Side-chain requirements of a minibinder against a Nesterenkonia SRPBCC protein

The site on this SRPBCC family protein from Nesterenkonia posed a mixed chemical problem: a binder had to cover leucine-rich helical surface while accommodating strands where arginines lay among prolines and aromatic residues. All structures and outcomes were computed rather than measured, so every effect on binding is a prediction.

Target sequence: MSPVPQQPVPTGEEPGASTPEQPEEIPAGKHVRSYRITIQAPAAELYALVADPHRHHEFDGSETVRPSAVGPHRLEQGSRFSVHMKKYGVPYRLPLRVTQAVSPAPGRTGVLEWRQPTGHRWRWEFTADDDAGSPRTVVTESYDASSQNRLVRTLLGAAGIPAENARSIRASLQRLRQSF

Starting binder: MSELDKAKDEARKKAKEYQDSFDKGDNDEKGDEFAEAYKAVKSAGKKEGVDPEELQKILYKLLIRLLN

Here is the predicted structure of the unmutated complex.
Amino acid sequence: MSPVPQQPVPTGEEPGASTPEQPEEIPAGKHVRSYRITIQAPAAELYALVADPHRHHEFDGSETVRPSAVGPHRLEQGSRFSVHMKKYGVPYRLPLRVTQAVSPAPGRTGVLEWRQPTGHRWRWEFTADDDAGSPRTVVTESYDASSQNRLVRTLLGAAGIPAENARSIRASLQRLRQSF
Amino acid sequence: MSELDKAKDEARKKAKEYQDSFDKGDNDEKGDEFAEAYKAVKSAGKKEGVDPEELQKILYKLLIRLLN
């Protein structure tokens, strides 16, 4: 392993004296990829950001979500929304249906989950983990293909889609954290 | 219409049926049917001598079209 030529040398009492947390992959079951990160922000604020499809382009780590969406500014269970995408020069609209929308509260993990036509689900979870009165949240994002048709899952696997989605999750969590 | 064109039309039809079945109880059967149609496009493309990189683009677009 080659060292990175420039290490981020903290200057004095720079806040980066403790290195920023990287997203951590966690066990999630067969055909599920999950990553988590801790963000110094209230769970309700993070939930509201992700619950607004018009704001997804602000943190999307796939580099495919365009700043144009159709849908409500706060998703609820059963909501339909769509985002405009562009991948490999091909523009398309991604229609989505919300399957869970549970606001975070003391003792309650917030959940936002939607499914897309390829048969898999995206799930966001927001668990408050305050530290000495400072707002702090454990955010988990998952790509869940567990209920996807097995032959379609095999085709998507051969096309490298799950690996791309895992990379996108890591990037989205990092971008989301950097916004706070 | 060429065999490849016919196979592509069938795969698009099966993709739409799969998407429409998402809220119905026959989603697995429609997924299987799409997978079969996808494989038929691949086979027809190879028989017609389509450049492998171009064929991969055609197949990838079919997977993306599940979104519409």

The binder had three helices and 68 residues; every residue numbered 80 or above here belongs to the target. Initially, helix 1 met Arg97 and Arg115, helix 2 lay against Asn149, Leu151 and Leu155, and helix 3 reached Tyr88 and Tyr92. Each trial edited the best design so far, termed the parent.

1. Changing aspartate 32 to phenylalanine, tyrosine 38 to serine and leucine 67 to glutamate ranked worse than the parent. The binder shifted, position 32 lost its hydrogen bond to Asn149, Ser38 only grazed Leu155, and Glu67 left Leu94 and Pro117. Any of these losses could have contributed.

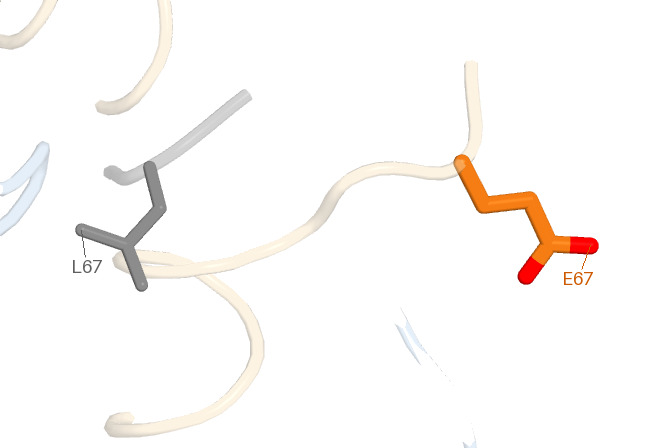
Leucine 67 to glutamate, with the old side chain (gray) overlaid on the new (orange) and no target residue (otherwise blue) near enough to draw. Throughout, dashed lines are the polar contacts of just the one model drawn; the text follows the consensus of the predictions, so the two can differ.

2. Editing tyrosine 60 to glutamate and lysine 61 to arginine left the ranking essentially unchanged, and the parent stayed. Glu60 kept Tyr88 but relinquished Lys87 and Ile161, while Arg61 remained peripheral, suggesting that the binder's aromatic ring was dispensable.

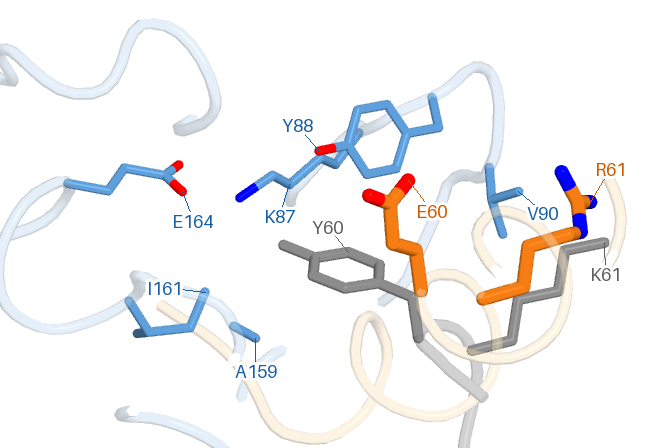
Tyrosine 60 to glutamate and lysine 61 to arginine, with target Lys87, Tyr88 and Val90.

3. The combination of tyrosine 60 to phenylalanine, lysine 61 to arginine and leucine 63 to alanine underperformed in silico. The pose moved, and the short Ala63 lost Leu156. Since positions 60 and 61 had tolerated change, this truncation seemed the likeliest cause.

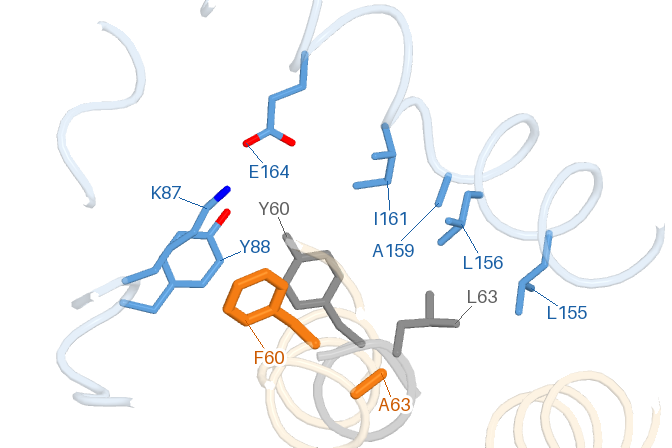
Tyrosine 60 to phenylalanine and leucine 63 to alanine, with target Tyr88 and Leu156.

4. With alanine 35 to serine and leucine 67 to serine, the design ranked about level and was not adopted. Ser35 still met Leu151, whereas Ser67 released Leu94 and Pro117, contacts that apparently mattered little.

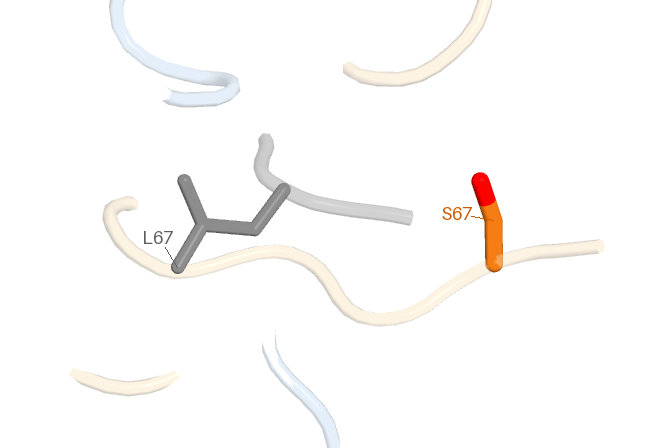
Leucine 67 to serine, overlaid, with no target residue in drawing range.

5. Changing tyrosine 18 to arginine, phenylalanine 34 to leucine and tyrosine 38 to histidine roughly matched the parent, which was retained. In a shifted pose, Arg18 traded Asn149 and Val152 for a hydrogen bond to the Pro117 backbone, and His38 kept Leu155. Phe22 gained Pro95 and Leu96, perhaps offsetting the loss of Asp23's salt bridge to Arg97.

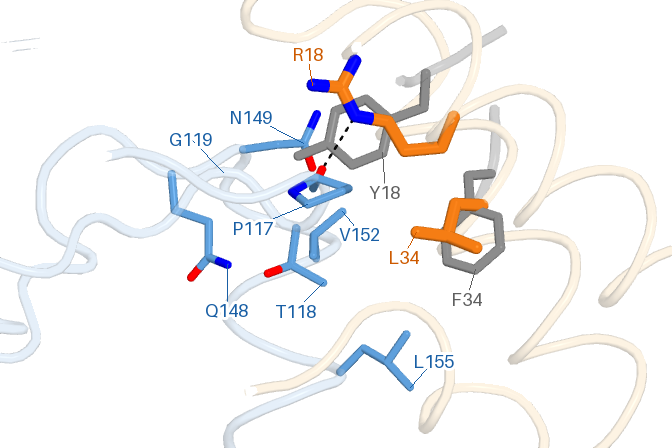
Tyrosine 18 to arginine and phenylalanine 34 to leucine, with target Pro117, Val152 and Leu155.

6. Phenylalanine 22 to proline, aspartate 23 to phenylalanine and aspartate 28 to proline made binding far less likely, by the model. These residues had engaged Arg115, Arg97 and Asn149 respectively; now the binder could not be placed reliably. Proline lacks an amide hydrogen and may have disrupted both helices.

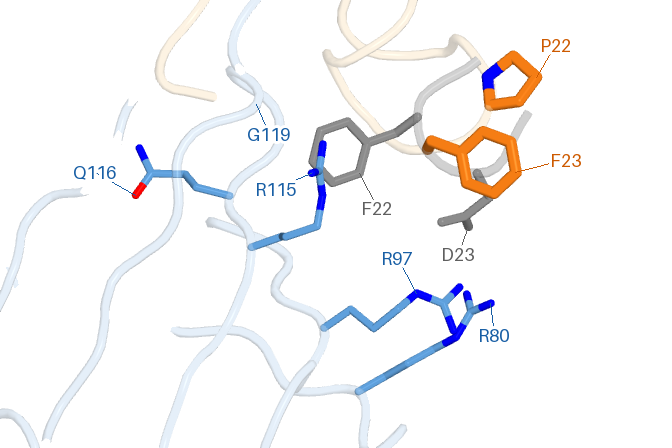
Phenylalanine 22 to proline and aspartate 23 to phenylalanine, with target Arg80, Arg97 and Arg115.

7. Editing lysine 39 to phenylalanine and tyrosine 60 to methionine ranked far better, giving a new parent. Lys39 had lacked a stable partner, whereas Phe39 rested against Thr154 and Leu155, plausibly burying nonpolar helical surface. Met60 kept only Tyr88, and a shift in pose brought Phe22 onto Pro95, Leu96 and Gln116. Neither edit was tested alone.

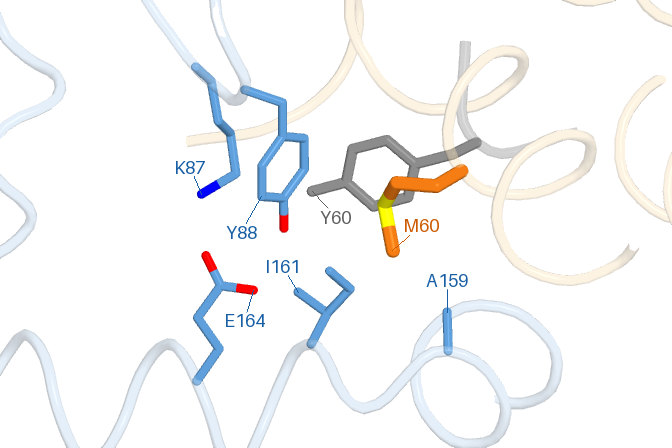
Tyrosine 60 to methionine, with target Lys87, Tyr88 and Ile161.

8. Alanine 35 to methionine with isoleucine 64 to valine underperformed severely in silico. Met35 extended beyond Leu151 to Val152 and Leu155, but Val64 lost Lys87, Tyr88 and Val90, and Phe22 lost its recent gains. The bulkier methionine may have displaced the binder.

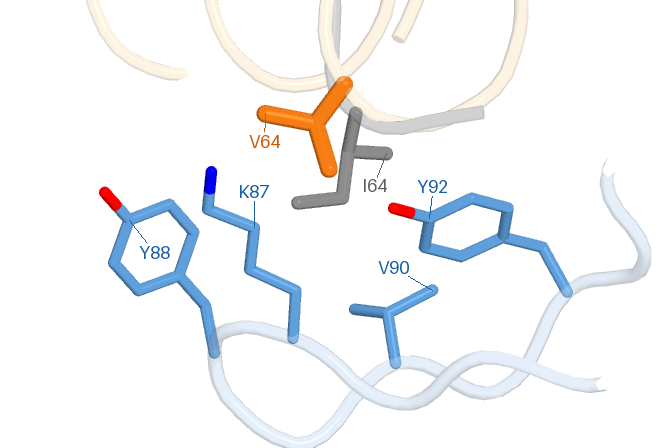
Isoleucine 64 to valine, with target Lys87, Tyr88, Val90 and Tyr92.

9. Changing aspartate 23 to isoleucine and aspartate 28 to isoleucine ranked worse. Both isoleucines made backbone hydrogen bonds, but Asp23's salt bridges to Arg80, Arg97 and Arg115 disappeared, as did Asp28's side-chain bond to Asn149. Hydrocarbon probably suited these polar partners poorly.

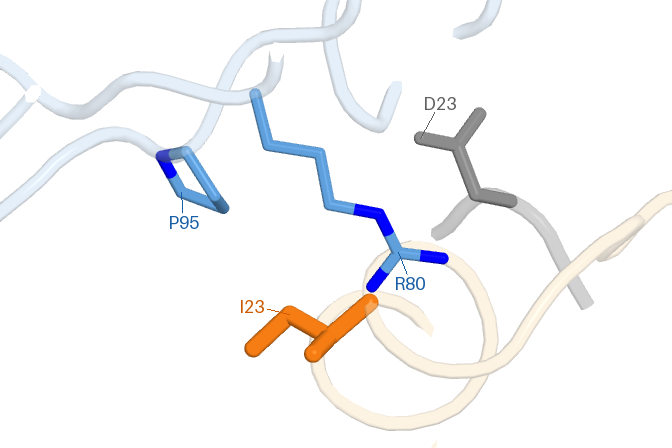
Aspartate 23 to isoleucine, overlaid, with target Arg80 and Pro95.

10. Together, asparagine 27 to glutamate, aspartate 32 to threonine and isoleucine 64 to valine outperformed the parent in silico and were carried forward. Glu27 formed a salt bridge with Arg115, which asparagine had only brushed, and Thr32 preserved the Asn149 hydrogen bond. Val64 kept its packing and bonded to Tyr92 through its backbone, while Arg65 gained Val90. Charge pairing plausibly helped, and valine's acceptance here pointed toward Met35 as the liability in trial 8.

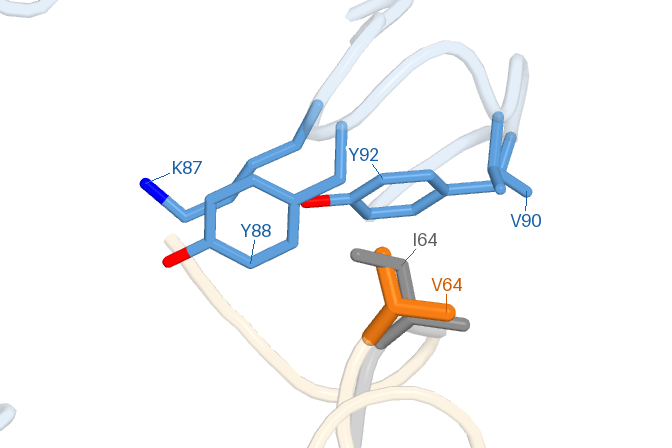
Isoleucine 64 to valine, beside target Lys87, Tyr88, Val90 and Tyr92.

11. After phenylalanine 22 to serine, leucine 63 to isoleucine and arginine 65 to isoleucine, the design was far less likely to bind, by the model. Ser22 abandoned the patch spanning Pro95 to Arg97 and Arg115 to Pro117, and Ile65 lost Val90, Pro91 and Tyr92. Ile63 added Leu156, apparently too little to compensate.

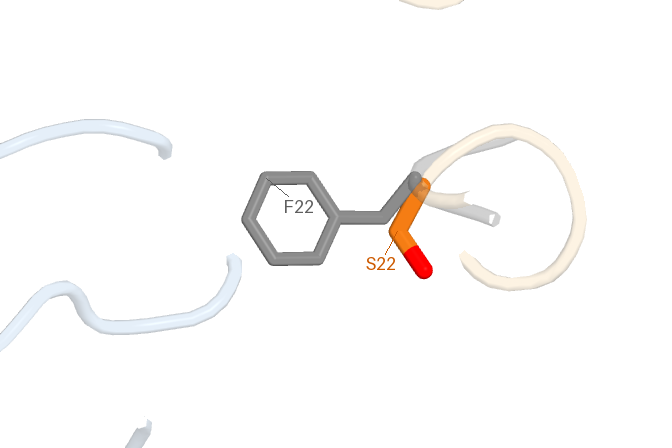
Phenylalanine 22 to serine, overlaid, with no target residue near enough to show.

12. Phenylalanine 22 to tyrosine, aspartate 28 to asparagine and arginine 65 to proline ranked worse. Tyr22 kept the ring's contacts and added hydrogen bonds, and Asn28 still bonded to Asn149. Suspicion therefore fell on Pro65, which lost Val90 and the bond to the Pro91 backbone and may have strained helix 3.

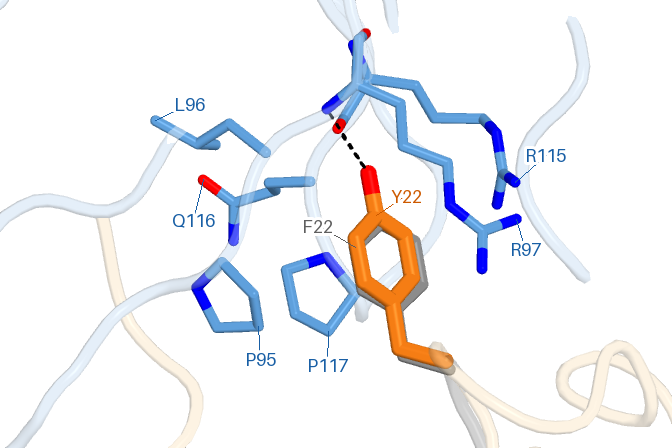
Phenylalanine 22 to tyrosine, with target Pro95, Arg97 and Arg115.

13. A design carrying phenylalanine 22 to isoleucine, glutamate 36 to leucine and arginine 65 to leucine greatly underperformed in silico. Leu36 settled against Leu151, but Ile22 retained only Pro117 and Leu65 disengaged. A branched aliphatic group seemed a poor substitute for the broad ring, although the loss of Arg65 confounded that reading.

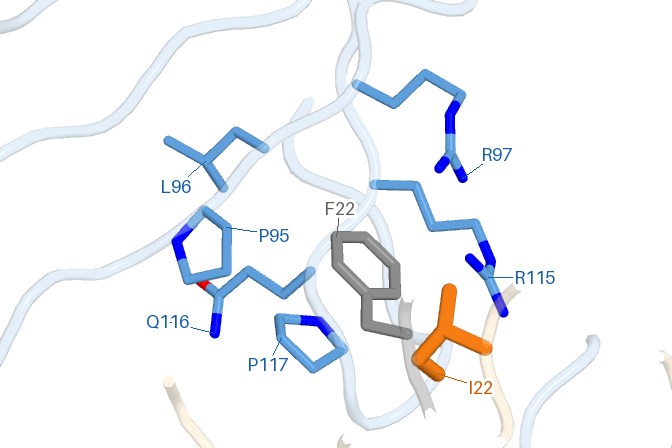
Phenylalanine 22 to isoleucine, with target Pro95, Arg97 and Pro117.

14. Editing glutamate 27 to isoleucine and phenylalanine 34 to tyrosine ranked far worse. The salt bridge to Arg115 vanished, while Tyr34 still covered Leu155. Lost charge pairing was the simplest explanation, though the added hydroxyl or Phe39's departure from Thr154 may have contributed.

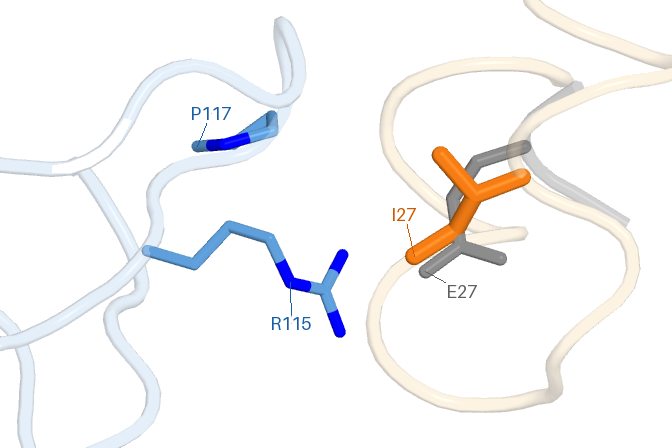
Glutamate 27 to isoleucine, with target Arg115 and Pro117.

15. Aspartate 28 to asparagine, glutamine 56 to phenylalanine and leucine 66 to methionine made binding less likely, by the model. Asn28 kept its bonds and Phe56 stayed marginal, but Met66 loosened from Thr118 and lost its backbone bond to Gln116. Phe22 and Val64 also lost backbone bonds, suggesting poorer seating along the target's strands.

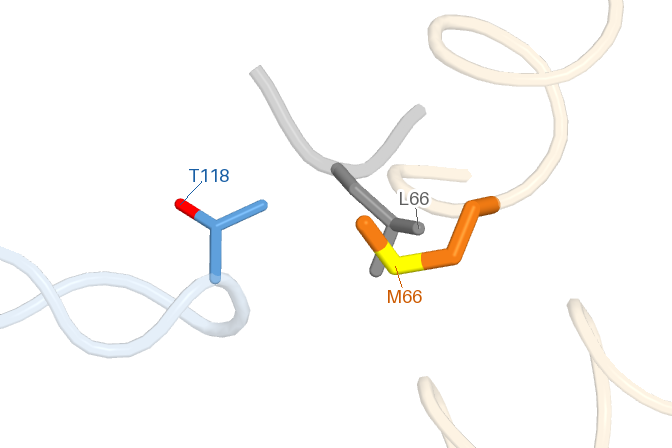
Leucine 66 to methionine, overlaid, with target Thr118.

16. With alanine 35 to tyrosine, tyrosine 38 to isoleucine and asparagine 68 to leucine, the design ranked far worse. It adopted a different pose: position 35 moved from Leu151 to Pro117, Asn149 and Val152, position 38 from Leu155 to Leu151, and position 68 from Leu94 to Val90 and Tyr92. As in trial 8, bulk at position 35 may have forced the rearrangement.

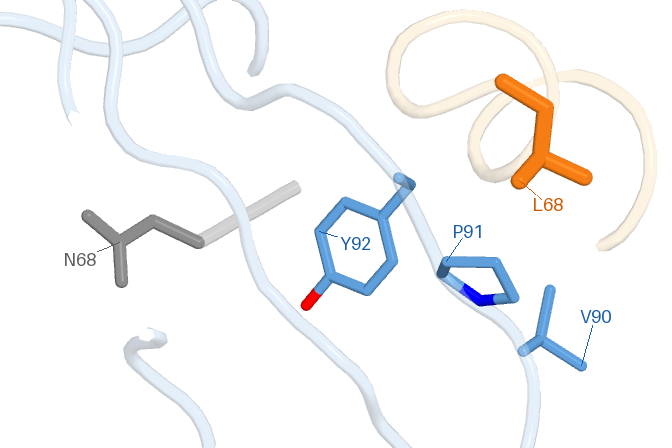
Asparagine 68 to leucine, overlaid, with target Val90, Pro91 and Tyr92.

The best design came from trial 10 and carried Glu27, Thr32, Phe39, Met60 and Val64. It ranked far better than the start, with a confidently predicted interface.

Final binder: MSELDKAKDEARKKAKEYQDSFDKGDEDEKGTEFAEAYFAVKSAGKKEGVDPEELQKILMKLLVRLLN

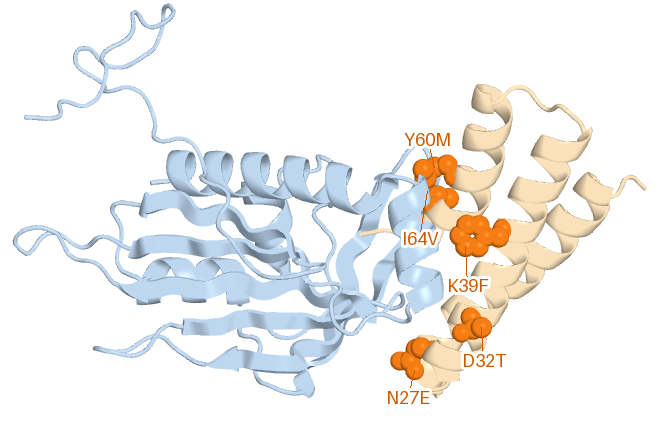
The final complex, with the target pale blue, the binder pale orange and side chains differing from the start as orange spheres.

Although the edits always came in groups, the predictions favored a recognizable pattern. On the binder, an aromatic ring at position 22 covered the patch around target Pro95 and Pro117, while carboxylates at 23 and 27 paired with Arg97 and Arg115. Hydrogen-bonding groups at 28 and 32 served Asn149, a small residue at 35 fitted against Leu151, and aromatics at 34, 38 and 39 surrounded Leu155. Helix 3 did best with Leu63, Val64, Arg65 and Leu66, whereas position 60 was permissive. The predictions disfavored bulk at 35, prolines within helices, truncation at 22 or 63, and hydrocarbon in place of the charges at 23, 27, 28 and 65.